The target is the anaerobic ribonucleoside-triphosphate reductase-activating protein from Actinomadura.

Target sequence: MTDEREKYGVSGERPRPGRNPPRGGTRPVRPPRPLRVHAFEPYSRANGPGTRAVVWLQGCTLACPGCFAPETHAGGGLEVTVDEMFAHIAVLGGRIEGVTITGGEPLQQFRPLLRLLGRIREETSLSALVLTGFGWDEIVRMPGAAALRERVDVLVAGRYERDLRLRRGLRGSSNKTVHLFTDRYTTSDLV

Starting binder, 63 residues: MISLKDFEKMLKSMGIEFDEKSLKFALRFYNSLRYGFGENGDEKEFDEIFRKYLRIWIAFRKR

Every structure and binding outcome here is a computed prediction, untested by experiment.

## Trial 1: Position 61

The first mutation is arginine 61 to tryptophan, in the binder's third helix. The arginine touches the target's Leu78, hydrogen-bonds to the Glu79 backbone and forms a salt bridge with Glu84.

The binder is predicted to hold on far more loosely than the starting design, which remains the running best. No reliable binding pose emerges, perhaps because the rigid double ring is too bulky here.

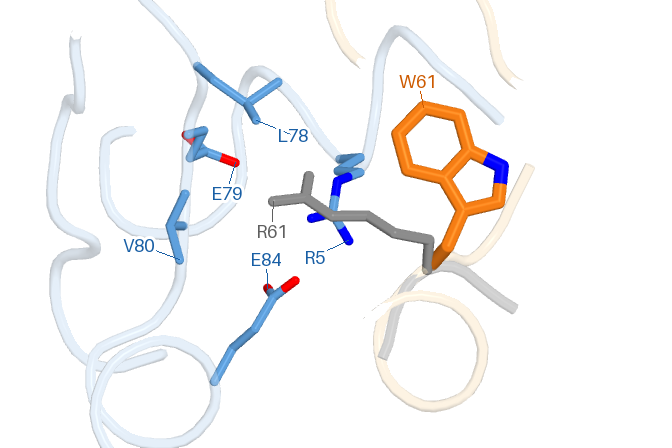
Arginine 61 to tryptophan near target Leu78, Glu79 and Glu84, with the old side chain gray, the new one orange and target residues blue. Throughout, dashed lines are the polar contacts of just the one model drawn; some don't hold up in repeat predictions, and the text doesn't count them.

## Trial 2: Position 21

Next comes lysine 21 to tryptophan, in the binder's second helix. The lysine hydrogen-bonds to the backbone of the target's Gly77 and rests against Leu78.

This variant is predicted to bind worse and is dropped. Tryptophan keeps both interactions and adds packing against Gly77, so the contacts alone don't explain the loss.

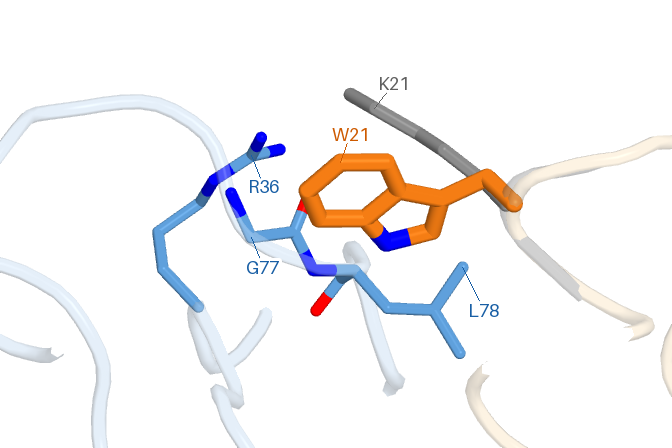
Lysine 21 to tryptophan, with target Gly77 and Leu78.

## Trial 3: Positions 21, 45 and 60

This trial combines lysine 21 to isoleucine, glutamate 45 to threonine and phenylalanine 60 to methionine. On the target, the lysine meets Gly77 and Leu78, the glutamate pairs with Arg95, and the phenylalanine covers Asp83, Glu84 and Ala87.

Computed binding falls far below the running best, and none is kept. The Gly77 hydrogen bond, Arg95 salt bridge and Ala87 contact all vanish, and any of these losses could contribute.

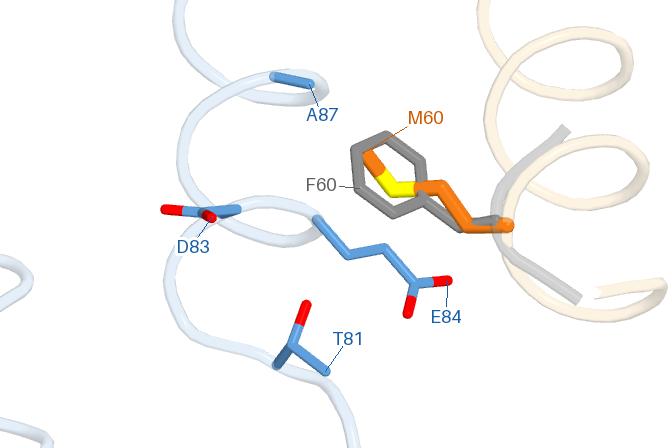
Phenylalanine 60 to methionine, with target Asp83, Glu84 and Ala87.

## Trial 4: Positions 21, 25 and 28

The mutations are lysine 21 to glutamine, phenylalanine 25 to tyrosine and arginine 28 to histidine, all in helix two. Beyond the lysine's contacts, the phenylalanine lies against target residues 37 to 40 and Leu78, while the arginine hydrogen-bonds to the target's His38 backbone.

The modelled interaction loses strength, so the set is discarded. Glutamine preserves the lysine's contacts, but the tyrosine and histidine both let go of His38, and the histidine touches only Ala39. That may matter, though the three effects can't be separated.

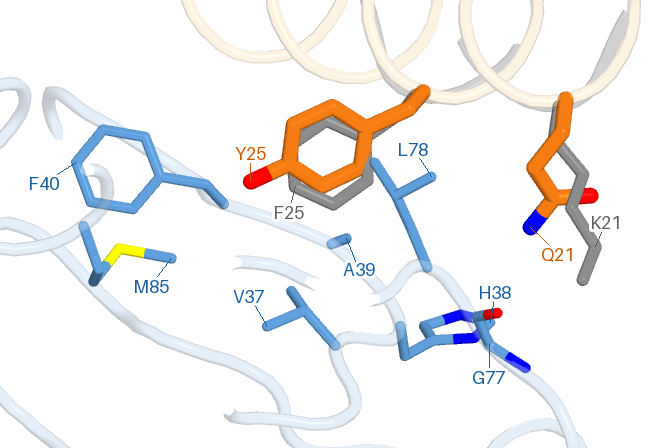
Phenylalanine 25 to tyrosine and lysine 21 to glutamine, with target His38, Phe40, Gly77 and Leu78.

## Trial 5: Position 53

Tyrosine 53 to phenylalanine removes a hydroxyl from a helix-three ring that leans on the target's His88.

Estimated affinity rises, making this the running best. The ring still meets His88. A plausible reason for the gain is that the hydroxyl had no hydrogen-bond partner on the target, making it costly to bury.

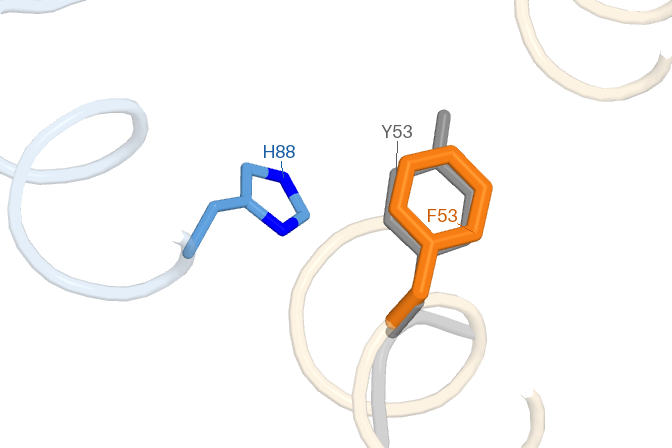
Tyrosine 53 to phenylalanine beside target His88.

## Trial 6: Positions 21, 25 and 56

Here lysine 21 to alanine joins phenylalanine 25 to tyrosine and isoleucine 56 to valine. The original residues touch, respectively, the target's Gly77 and Leu78, its 37 to 40 strand and Leu78, and its Ala87, His88 and Val91.

After these mutations, the binder is expected to grip more tightly than the running best, and all three carry forward. Ala21 only grazes Leu78, and Val56 keeps just Ala87. Tyr25, however, now hydrogen-bonds to the target's His88, while the binder's Arg28 trades its backbone bond for a salt bridge with Glu41. The new polar pairings may outweigh the lost contacts, but this trial cannot assign credit.

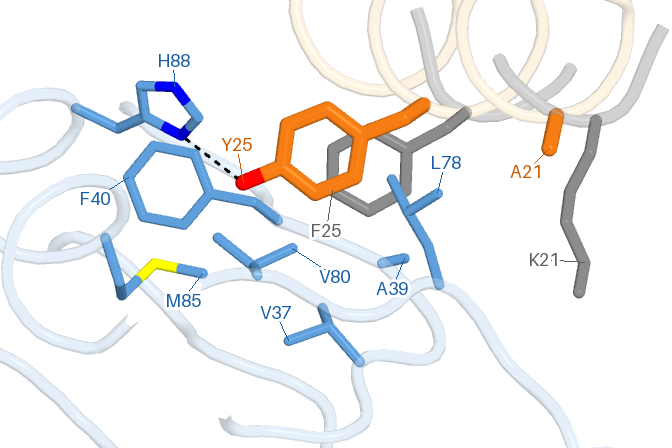
Phenylalanine 25 to tyrosine and lysine 21 to alanine, with target Phe40, Leu78 and His88.

## Trial 7: Position 25

Tyrosine 25 to phenylalanine reverses one of those mutations. The tyrosine nestles against the target's Val37, Phe40 and Leu78 and hydrogen-bonds to His88.

The variant binds worse in the prediction, so tyrosine stays. Phenylalanine returns to the target's His38 and Ala39 and loses His88, and the binder's Arg28 gives up its salt bridge. This suggests the hydroxyl helps when it can reach His88, which it did not in trial 4.

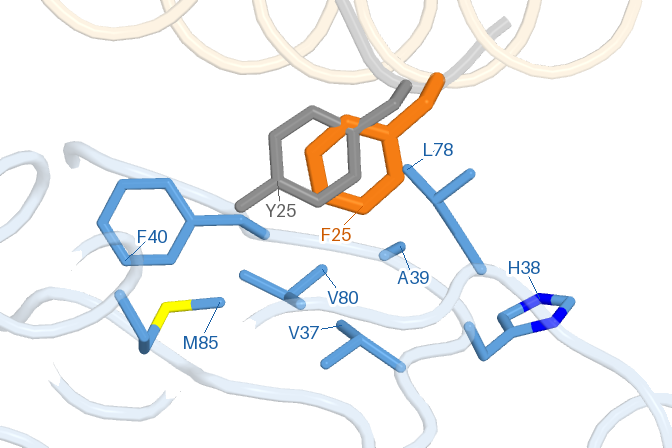
Tyrosine 25 to phenylalanine, with target Val37, His38, Phe40 and Leu78.

## Trial 8: Position 52

Lysine 52 to methionine removes the charge from a helix-three residue resting on the target's Val91.

Against the running best, the computed result is strongly negative, and lysine stays. Methionine touches Val91 and adds Arg95, but the binder's Tyr25 loses His88 and its Arg28 loses the Glu41 salt bridge. A local gain may have shifted the whole binder at the expense of distant bonds.

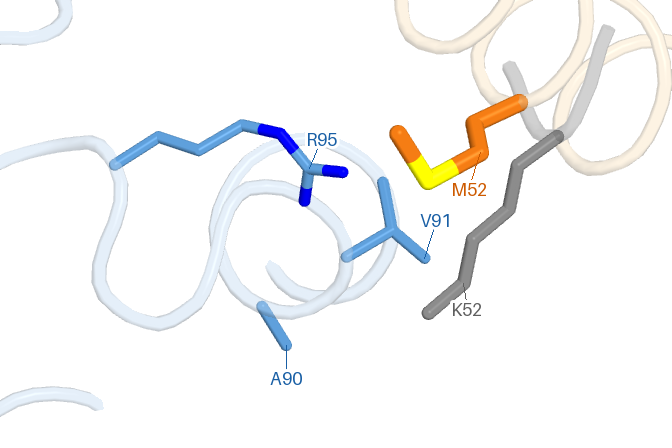
Lysine 52 to methionine, with target Val91 and Arg95.

## Trial 9: Positions 28, 29 and 56

This trial makes arginine 28 to tyrosine, phenylalanine 29 to methionine and valine 56 to arginine. On the target, the old arginine touches Ala39 and pairs with Glu41, the phenylalanine sits on Phe40 and Pro42, and the valine meets Ala87.

The predicted interaction weakens drastically, and all three are dropped. With no dependable pose, the cause is uncertain: a lost salt bridge, a lost ring and a large charged residue replacing valine are all candidates.

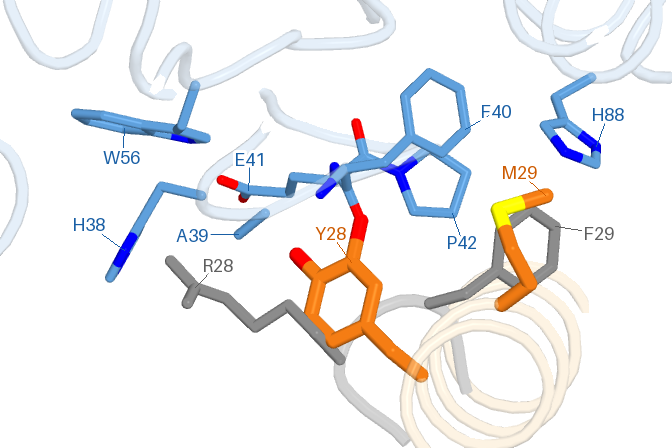
Arginine 28 to tyrosine and phenylalanine 29 to methionine, with target Phe40, Glu41 and Pro42.

## Trial 10: Position 57

Tryptophan 57 to phenylalanine shrinks a helix-three side chain that contacts the target's Leu78 and His88.

Affinity is estimated to be higher, and this becomes the running best. Phenylalanine retains both contacts, while the binder's Tyr25 gains the target's Val80 and Met85. The smaller ring probably lets the tyrosine settle deeper.

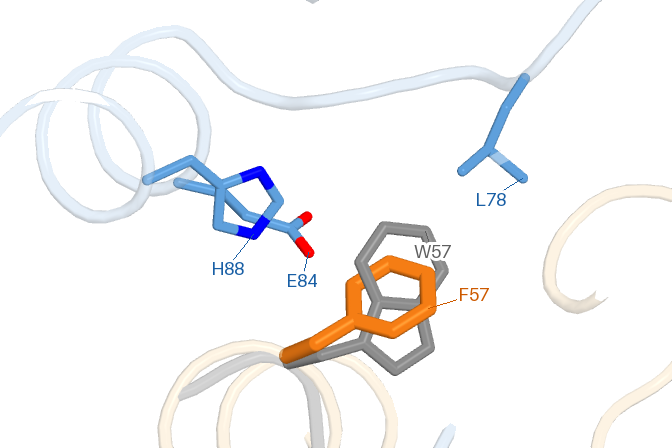
Tryptophan 57 to phenylalanine, with target Leu78 and His88 and the old binder laid onto the new pose.

## Trial 11: Position 57

Phenylalanine 57 to glutamate puts an acid where the ring meets the target's Leu78 and His88.

The binder's predicted hold is far looser, so phenylalanine stays. Glutamate hydrogen-bonds to His88 but abandons Leu78 and sits near the target's negative Glu84. The binder's Tyr25 loses its own His88 bond, along with Val80 and Met85. Repulsion and poorer packing likely both contribute.

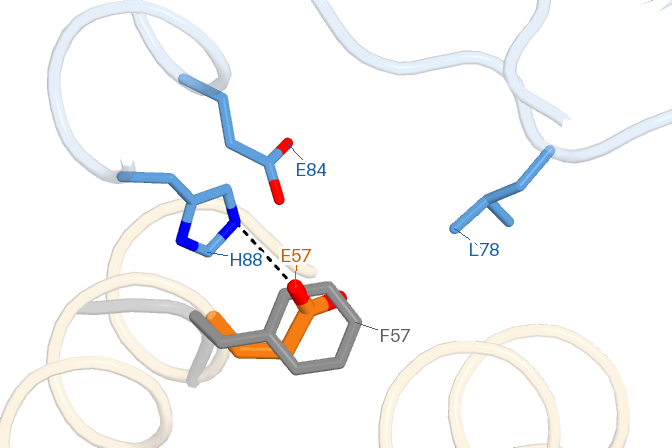
Phenylalanine 57 to glutamate, with target Leu78, Glu84 and His88.

## Trial 12: Position 63

Arginine 63 to histidine alters the binder's last residue, which has no lasting contact with the target.

The variant is predicted to bind about as well and is not adopted. Histidine finds no steady partner either, which probably explains the indifference, although the binder's Tyr25 slips off Val80.

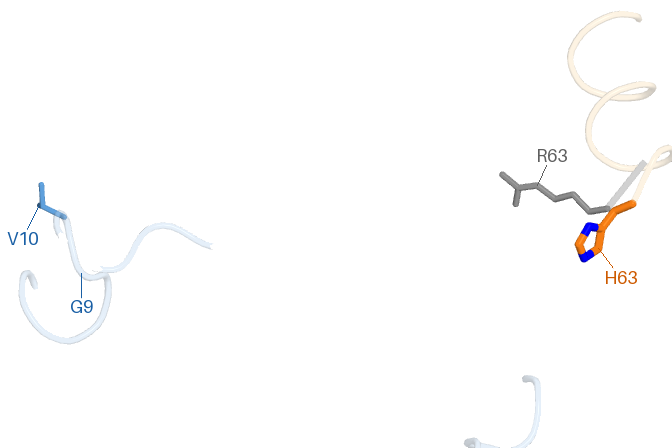
Arginine 63 to histidine, with target Gly9 and Val10.

## Trial 13: Position 57

Phenylalanine 57 to histidine offers the target's Leu78 and His88 a smaller, more polar ring.

Computed binding drops steeply, and the running best stands. Histidine merely brushes Leu78, Glu84 and His88, and the binder's Tyr25 loses Met85 and its His88 bond. A ring alone seems insufficient: this spot appears to need a well-fitting hydrophobic one.

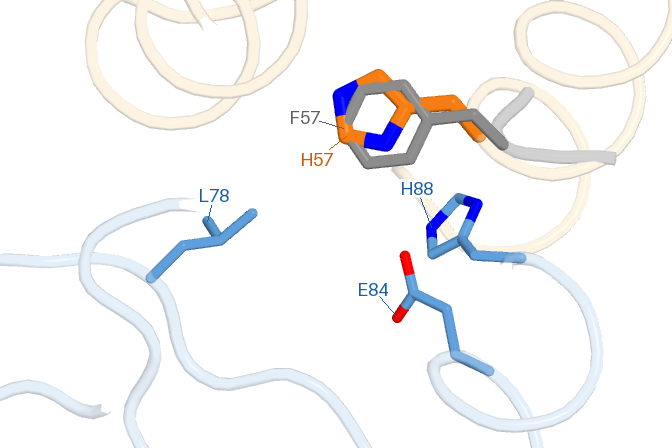
Phenylalanine 57 to histidine, with target Leu78, Glu84 and His88.

## Trial 14: Position 61

Arginine 61 to isoleucine replaces the binder residue that engages the target's Leu78, Glu79 and Glu84.

The modelled interaction keeps roughly its strength, and the arginine is retained. Isoleucine makes no steady contact, and the binder's Tyr25 loses Val80 and Met85. The arginine's bonds thus look dispensable in this design, which points toward bulk as tryptophan's problem in trial 1.

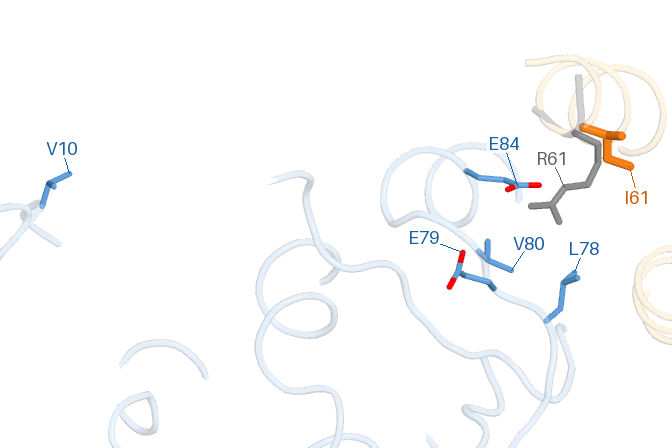
Arginine 61 to isoleucine, with target Leu78, Glu79 and Glu84.

## Trial 15: Position 33

Leucine 33 to glycine removes a helix-two side chain that lies on the target's Pro42 and Tyr43.

Estimated affinity is far lower, and leucine stays. No trustworthy pose is found. Glycine cannot cover that hydrophobic loop patch and may also loosen the helix.

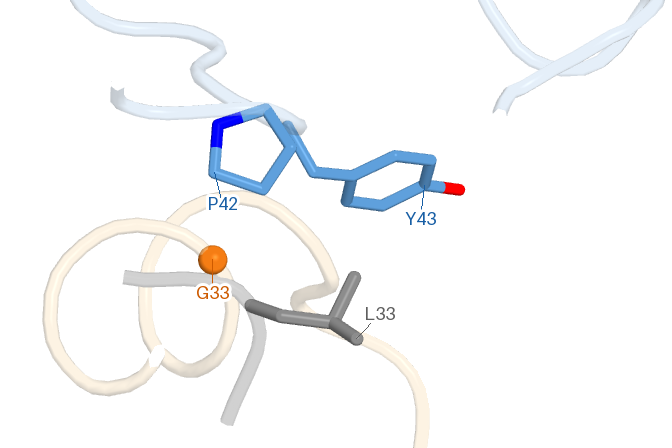
Leucine 33 to glycine, with target Pro42 and Tyr43 and the variant laid onto the earlier design's pose.

## What this target wants

The best design overall comes from trial 10 and is predicted to bind far better than the start, with a confidently modelled interface. It carries lysine 21 to alanine, phenylalanine 25 to tyrosine, tyrosine 53 to phenylalanine, isoleucine 56 to valine and tryptophan 57 to phenylalanine.

Final binder: MISLKDFEKMLKSMGIEFDEASLKYALRFYNSLRYGFGENGDEKEFDEIFRKFLRVFIAFRKR

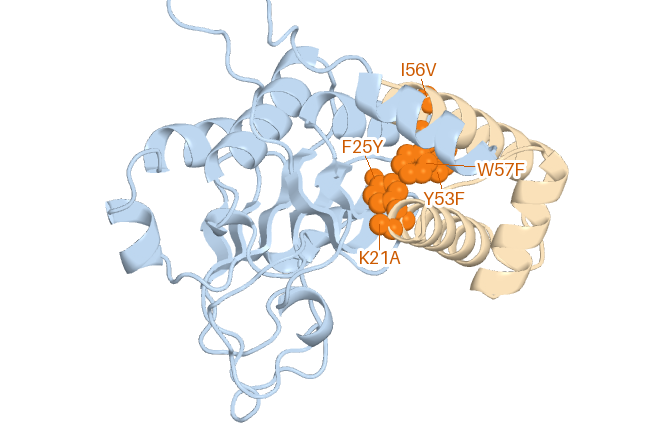
The final complex, with the target pale blue, the binder pale orange and mutated side chains as orange spheres.

The predictions favor a snug aromatic cluster around the target's Leu78 and His88: a tyrosine at binder position 25 that hydrogen-bonds to His88, with phenylalanines at 53 and 57. They also favor leucine at 33, covering the target's Pro42 and Tyr43, and lysine over methionine at 52.

The binder's Phe29 and Phe60 add packing, while its Arg28 and Glu45 pair with the target's Glu41 and Arg95. These four were changed only in groups, as was Val56, so their individual worth is uncertain. Position 63 tolerates histidine, and 61 tolerates isoleucine.

The models argue against tryptophan at binder positions 21, 57 and 61, glutamate or histidine at 57, and glycine at 33. Extra contacts are not expected to be enough on their own, especially when they come at the cost of Tyr25's bond to the target's His88.